The target was a thioesterase from Burkholderiales, or possibly one domain of that enzyme. The site was a surface of β-strands and adjoining loops, where nonpolar side chains lay among charged and polar ones, and the binder was a nanobody (VHH). None of the designs was made or assayed, so every structure and outcome described here is a computed prediction.

Target sequence: MNKVAARQAFEQALNNHRPDFEAFFLARLLNLRFEYPDQHCVITFELEDFMFNPQGSLHGGIIATVMDISMGHLLNRLQGPGTTLEMKTQYVKAVRTGAIRCCGELIKLGQGISFLRSTMTDAEAEVVAFATATWKRLK

Starting nanobody: QVQLVESGGGLVQAGGSLRLSCAASGSISDFAVMGWYRQAPGKQRELVAAIIGSVYIVYADSVKGRFTLSRDNAKNTVYLQMNSLKPEDTAVYYCNVKSFGSYWGQGTQVTVSS

Predicted starting complex, target first:
Amino acid sequence: MNKVAARQAFEQALNNHRPDFEAFFLARLLNLRFEYPDQHCVITFELEDFMFNPQGSLHGGIIATVMDISMGHLLNRLQGPGTTLEMKTQYVKAVRTGAIRCCGELIKLGQGISFLRSTMTDAEAEVVAFATATWKRLK
Amino acid sequence: QVQLVESGGGLVQAGGSLRLSCAASGSISDFAVMGWYRQAPGKQRELVAAIIGSVYIVYADSVKGRFTLSRDNAKNTVYLQMNSLKPEDTAVYYCNVKSFGSYWGQGTQVTVSS
């Protein structure tokens, strides 16, 4: 593991995080960048080796985390904060380097319960994973 | 199983335009990423453009502003409008659909003469 990069990522996250959407510690640690084109939430980030499973590819838990964030941030933008009730993730391809893109979008926006999906791709638009989820509105 | 039929390739002079189309048939996932790749002689295959999700489109830097990807969901067809073509765009262009698996067309040759 590149310890200098890991320490730098941790320190910048400690110094720059706020308890808010896009700014919370985990988003800063992973250095997630957010865009909201056409009712999507598009997250981009660069792989760092502190994100890897023991086999040296992007950890399935990190993949799921970023997909969950993409859906939750989209929902928050549309109707305010929600919480994940369930999420199913299908892992398609291991990824070890480069830029990752994660695109969250609505299946159906409800008053209290909404259905969303997320697609994660690499820099070549190869599918890394996809997910569906059910979200509950908090307020 | 997905089948892909590409069309629209050919010979064109630099500065010209071509429109590629790819008709997809079979069972296509709602999650499918659809797009175009190209391979020039002696080079690795590279992404040209892909549509991710409903409407989010990514383009290779070399084609931004010149190429436009679009999709007709009713026909399961993607189109690549190629304008301001350069000799560097000469390649075999492949339609691609990805979900759990990856499906490729047979390729269509695009040749841009100077």

Residues are numbered sequentially along each chain, not by an antibody scheme. In the starting model, the nanobody's CDR2 lay across the strands, with I52 against target T119 and T121. CDR1 placed F31 against target R117, F130 and T132, while CDR3 formed a salt bridge from K98 to target E126. The framework also took part: Y37 hydrogen-bonded to the backbone of target E124, and L47 rested against target E124 and A125. Each variant was built on, and compared with, the best design up to that point, called the working design.

The substitution S54H, in CDR2, gave a large predicted loss. Serine had hydrogen-bonded to target E105 through both its backbone and its hydroxyl, whereas the histidine variant could not be placed reliably on the target. A short side chain lets both groups approach the same carboxylate, and a bulky ring probably could not reproduce that arrangement.

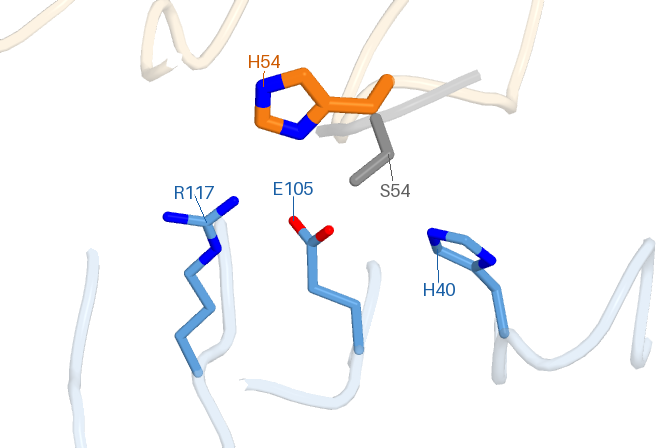
S54H is shown with target H40, E105 and R117, with the old side chain in gray, the new one in orange and the target residues in blue. These views use one predicted model apiece and draw its polar contacts as dashes; only those that persist from model to model count as bonds in the text.

With V33L/V55L, computed binding went down sharply. V33 in CDR1 had rested against target V127, and V55 in CDR2 against target D38. No dependable complex was found with the two leucines. Both substitutions preserved nonpolar character, which suggested a problem of size or shape, although either could have been responsible.

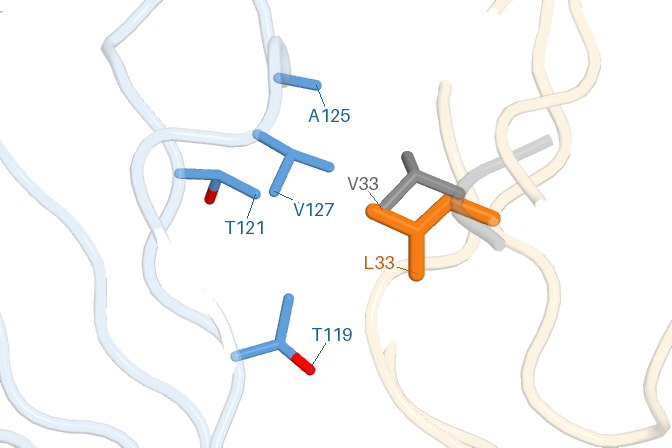
V33L is shown with target T119, T121, A125 and V127.

The CDR2 variant I52T ranked far worse. Isoleucine had covered target T119 and T121, and with threonine in its place the binding mode became uncertain. Threonines on a strand, though polar, offer methyl groups for a nonpolar partner to lie against. Shortening the binder's side chain and adding a hydroxyl probably gave up that fit.

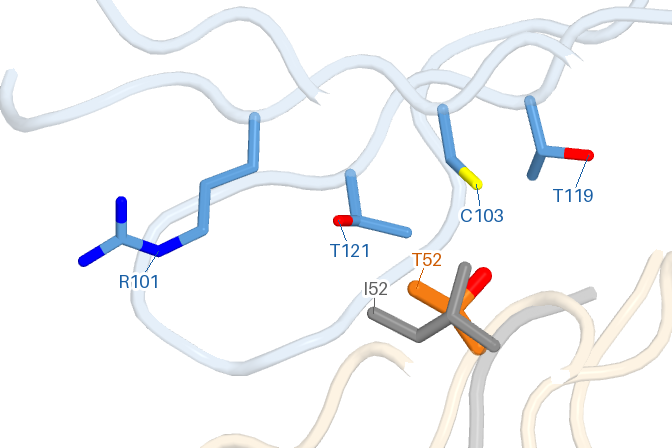
I52T is shown beside target R101, C103, T119 and T121.

Y56Q, also in CDR2, made the modelled interaction much weaker. The tyrosine had lain against target P37, V42 and R101, but the glutamine variant had no well-defined position on the target. An aromatic ring presents a broad face to proline, valine and the long side chain of arginine, and a flexible amide was presumably a poor replacement.

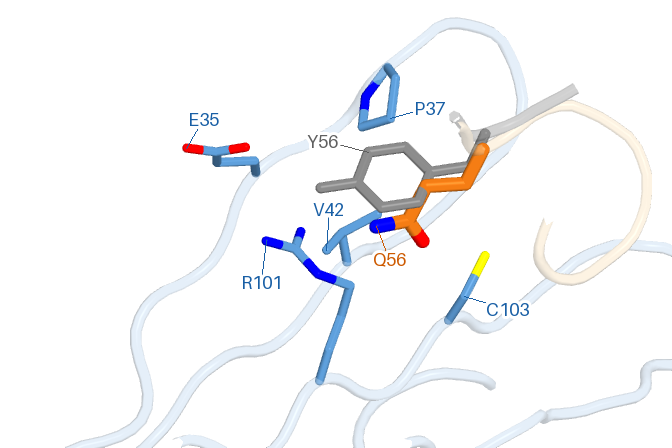
Y56Q is shown among target E35, P37, V42, R101 and C103.

V33A/F100L underperformed badly in silico. V33 had contacted target V127, while F100 in CDR3 had met target Q90, V92 and F130. With both side chains reduced, the model no longer settled on a trustworthy complex. Lost nonpolar surface was a plausible cause, but this variant could not show which position mattered.

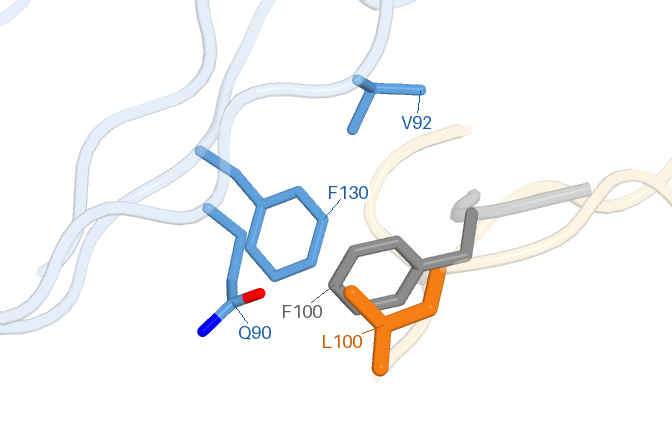
F100L is shown with target Q90, V92 and F130.

F31I/G53Q brought a predicted loss, and the starting nanobody remained the working design. In CDR1, I31 kept none of the phenylalanine's contacts with target R117, F130 and T132. In CDR2, where glycine had only grazed target E105, Q53 lay against target C103 and T119 and hydrogen-bonded to E105, T119 and, by a backbone bond, H40. However, binder V33 lost target V127, I52 lost target T119, and S54 lost its backbone bond to target E105. The new hydrogen bonds may have come at the expense of the neighbours' fit.

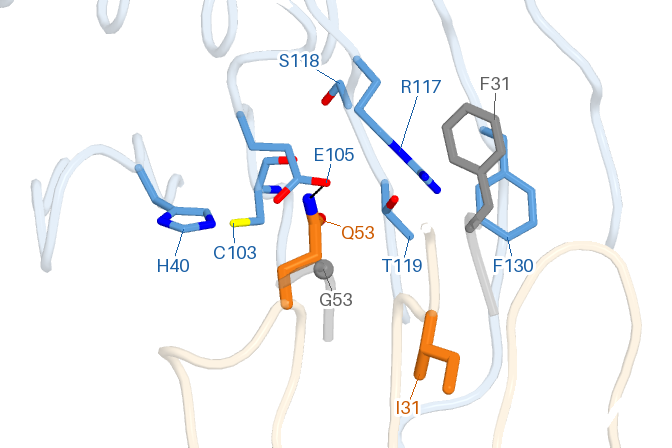
G53Q and F31I are shown with target H40, C103, E105, R117, T119 and F130.

A32V, in CDR1, produced a large predicted gain and entered the working design. Alanine had made no lasting contact, but valine reached target T119, V127 and F130, and binder K98 now touched target V127 as well. The added methyl groups appeared to fill a largely nonpolar space. The gain came even though binder D30 lost its backbone hydrogen bond to target R117 and F31 lost contact with target R117 and F130, which suggested that filling this space was worth more than those contacts.

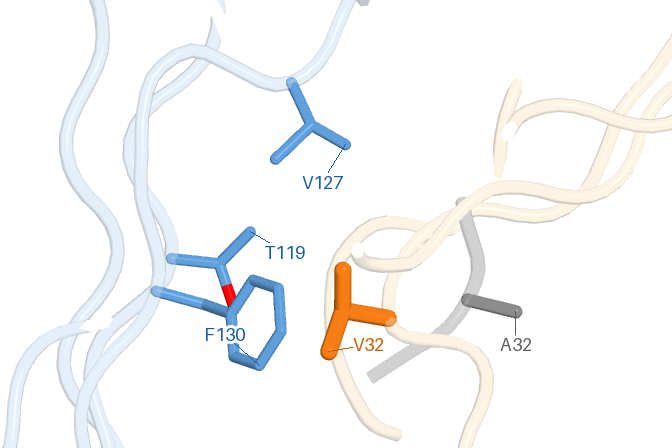
A32V is shown with target T119, V127 and F130.

Computed binding fell steeply with K98I, in CDR3. In the working design the lysine lay along target E126 and V127, whereas the isoleucine variant could not be positioned with any certainty. Lysine combines a flexible hydrocarbon stem with a polar tip. A branched, wholly nonpolar residue probably suited this acidic loop less well.

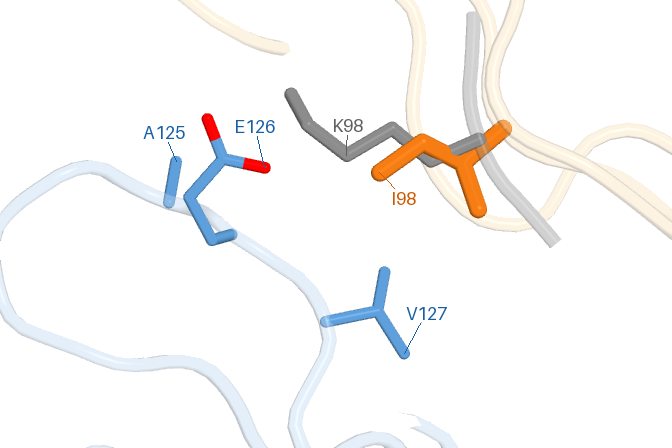
K98I, laid onto the earlier design's pose, is shown with target A125, E126 and V127.

K98Q/F100L ranked better, and both substitutions were carried forward. Q98 kept the contacts with target E126 and V127 and added hydrogen bonds to the backbone of target A125 and V127. An amide can both donate and accept hydrogen bonds, making it a natural partner for exposed backbone. L100 lay against target Q90 and F130, whereas the phenylalanine had by then contacted only target V92. Neither substitution could be credited alone, but leucine was evidently acceptable in this setting, which cast some suspicion on V33A in the earlier pair.

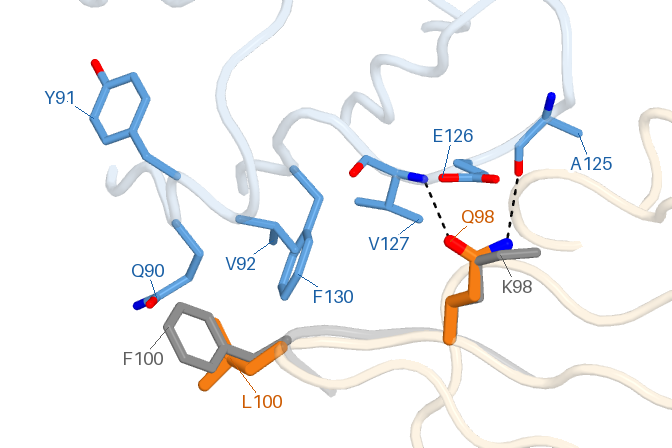
K98Q/F100L is shown with target Q90, V92, A125, E126, V127 and F130.

Q98I/S99M led to a large predicted loss. Q98 had bonded to the target backbone, while its CDR3 neighbour S99 had only brushed target V92, V127 and F130. The variant yielded no reliable complex. An isoleucine side chain cannot form hydrogen bonds, and the result echoed K98I, although the methionine may also have contributed.

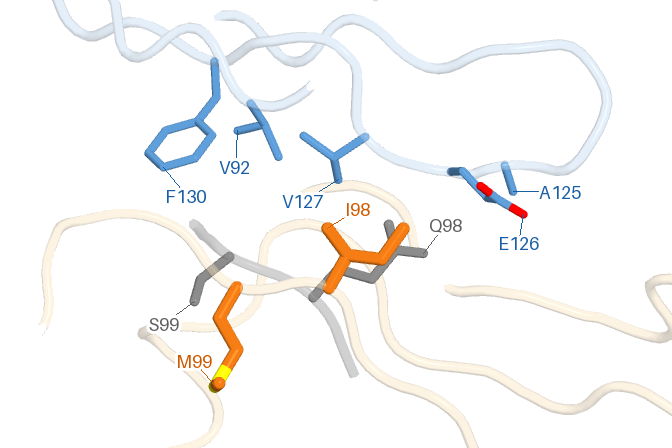
Q98I/S99M, laid onto the earlier design's pose, is shown with target V92, A125, E126, V127 and F130.

The modelled interaction also became much weaker with S54D/S99L. Aspartate replaced the serine's hydrogen bonds to target E105 with a negative charge close to that carboxylate. L99 gained contact with target F130, but binder V32, I52 and Y56 lost touch with target V127, T119 and P37, respectively. Charge repulsion was a likely contributor, though it was not separated from the effect of the leucine.

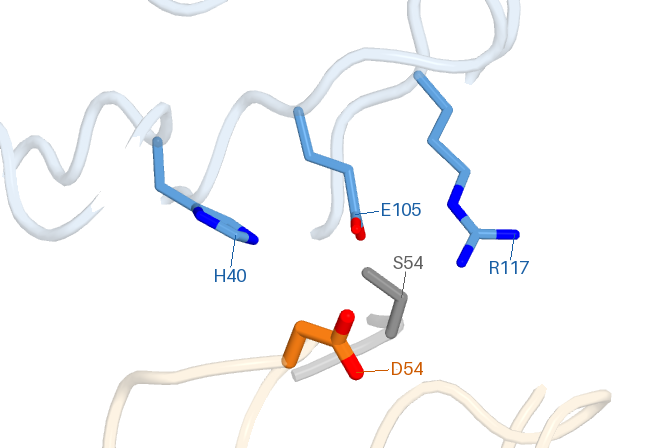
S54D is shown beside target H40, E105 and R117.

I52P/S99G ranked far below the working design. I52 had been lying against target C103, T119 and T121, whereas proline only skimmed the threonines, and binder Y56 lost contact with target C103. G99 remained as marginal to the interface as serine had been. The contacts therefore pointed toward position 52, in agreement with I52T, but both proline and glycine can also alter the shape of a loop.

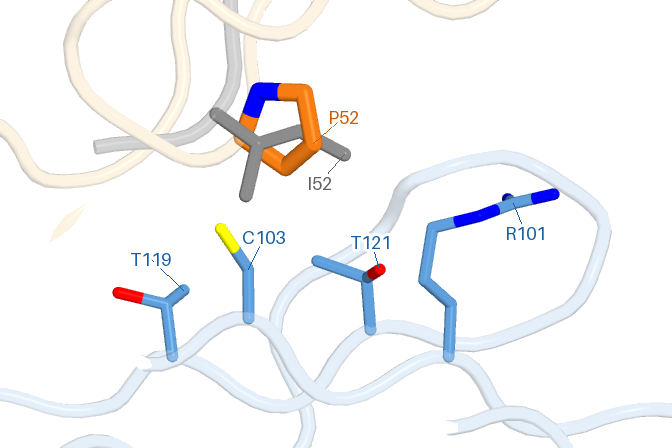
I52P is shown with target R101, C103, T119 and T121.

Computed binding went down with V32H/S54N. H32 hydrogen-bonded to target T119 and still met F130, but lacked the valine's contact with V127. N54 preserved the bonds to target E105 and added one to R117. Elsewhere, binder D30 gained a salt bridge to target R117, while Y56 lost target C103. One reading was that the extra polar contacts, which carry a cost in displaced water, did not repay the loss of nonpolar fit.

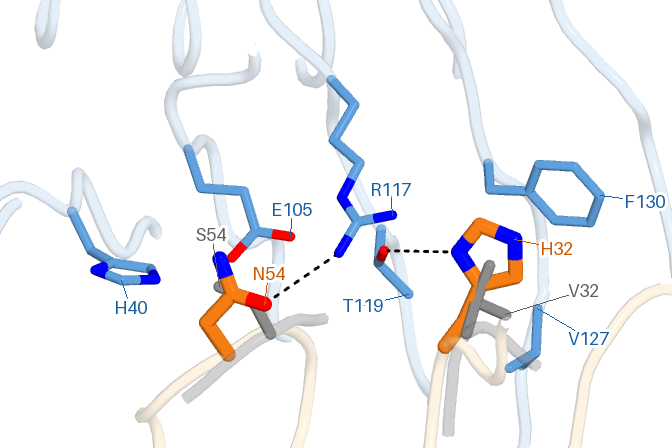
S54N and V32H are shown with target H40, E105, R117, T119, V127 and F130.

M34L/V55S outperformed the working design in silico and replaced it. V55 had by this stage made only glancing contact with target H40 and E105, whereas serine hydrogen-bonded to H40. A small polar residue seemed better matched to those polar neighbours. Position 34, in CDR1, made no persistent target contact as either methionine or leucine, but an indirect contribution through the nanobody's own structure could not be excluded.

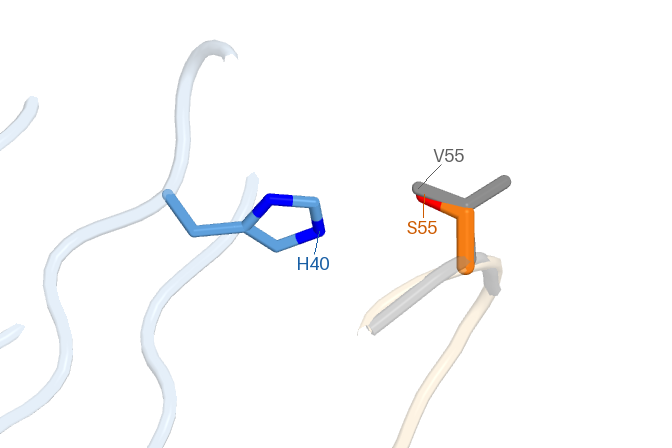
V55S is shown beside target H40.

Q98H/S99M resulted in a large predicted loss. Histidine still lay against target E126 and V127 and bonded to the backbone of V127, but the bond to A125 was gone. M99 reached target F130, which serine had scarcely touched. The rigid ring may have matched the backbone less well than the amide did, or methionine may have been poorly accommodated. These modest contact changes did not fully explain the size of the loss.

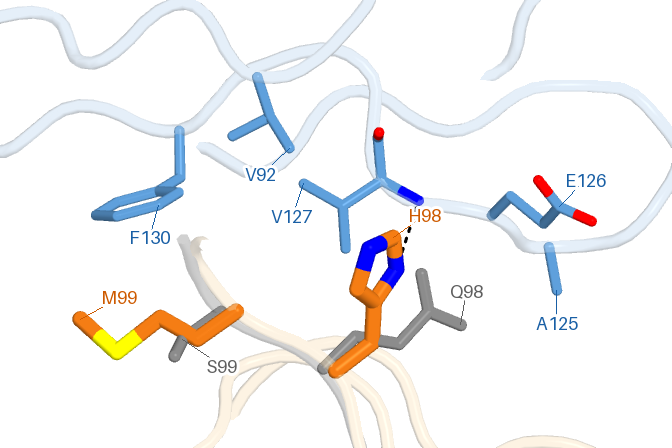
Q98H/S99M is shown with target V92, A125, E126, V127 and F130.

V33S/Y56S greatly weakened the modelled interaction. S33 hardly reached target V127, on which valine had rested. Y56 had spanned target P37, H40, V42, R101 and C103, whereas serine only touched H40 and hydrogen-bonded to R101. Binder Q98 also lost its bond to the backbone of target A125. Both substitutions removed nonpolar surface, for which the new hydrogen bond was apparently little compensation.

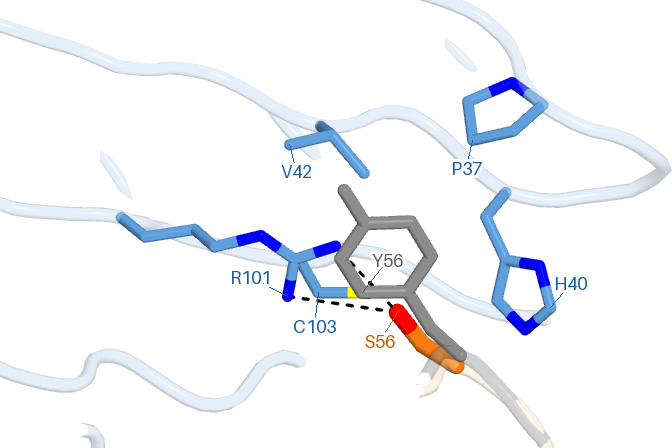
Y56S is shown among target P37, H40, V42, R101 and C103.

S55N left computed binding essentially unchanged, and serine was retained. Asparagine hydrogen-bonded to target H40 just as serine had, suggesting that either small polar side chain could serve at this CDR2 position.

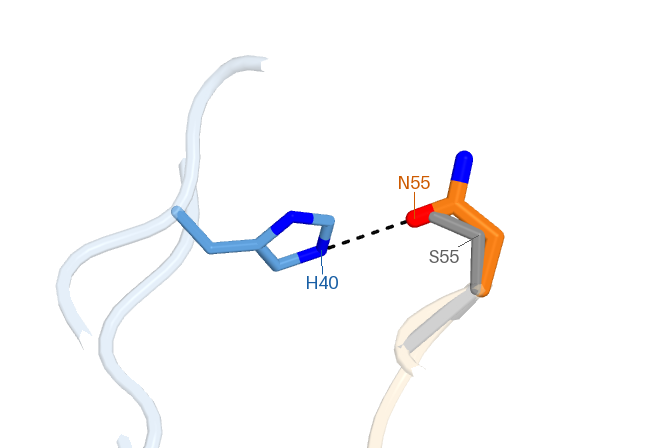
S55N is shown beside target H40.

The best design overall carried A32V/M34L/V55S/K98Q/F100L. It ranked far better than the starting nanobody, and its interface was predicted with confidence.

Final nanobody: QVQLVESGGGLVQAGGSLRLSCAASGSISDFVVLGWYRQAPGKQRELVAAIIGSSYIVYADSVKGRFTLSRDNAKNTVYLQMNSLKPEDTAVYYCNVQSLGSYWGQGTQVTVSS

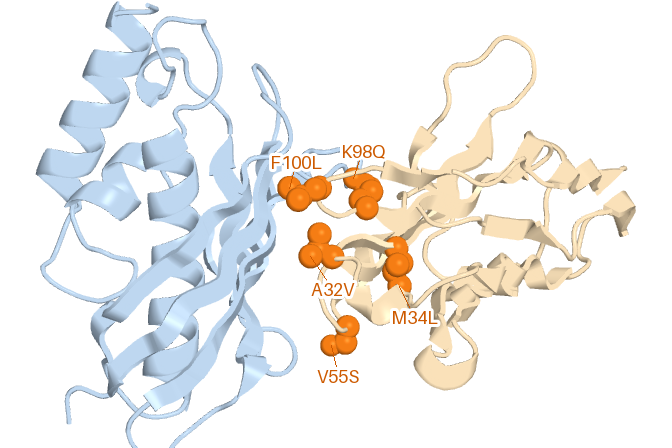
The whole final complex is shown with the target in pale blue, the binder in pale orange and the side chains that differ from the start as orange spheres.

Against this target, the predictions favored closely fitted nonpolar side chains over the strands and the adjoining loop. Valine at binder position 32, against target T119, V127 and F130, gave the only gain traceable to a single substitution. Alongside it, the models preferred valine at 33 against target V127, isoleucine at 52 over target T119 and T121, and tyrosine at 56 across target P37, H40, V42, R101 and C103. Leucine at 100 suited target Q90 and F130. Binder Y37 and L47, at the loop bearing target E124, and V58, against target R101, completed the interface but were never varied.

Around these contacts, the predictions favored polar side chains with specific partners: serine at 54 for target E105, serine or asparagine at 55 for target H40, and glutamine at 98 for the backbone of target A125 and V127. They argued against smaller residues at 52 or 56, histidine at 54 and isoleucine at 98. Evidence from paired substitutions also counselled, less firmly, against a negative charge beside target E105 and against replacing binder V33 or S99. Variants that gained hydrogen bonds while surrendering nonpolar contacts at binder positions 32, 33, 52 or 56 consistently ranked worse.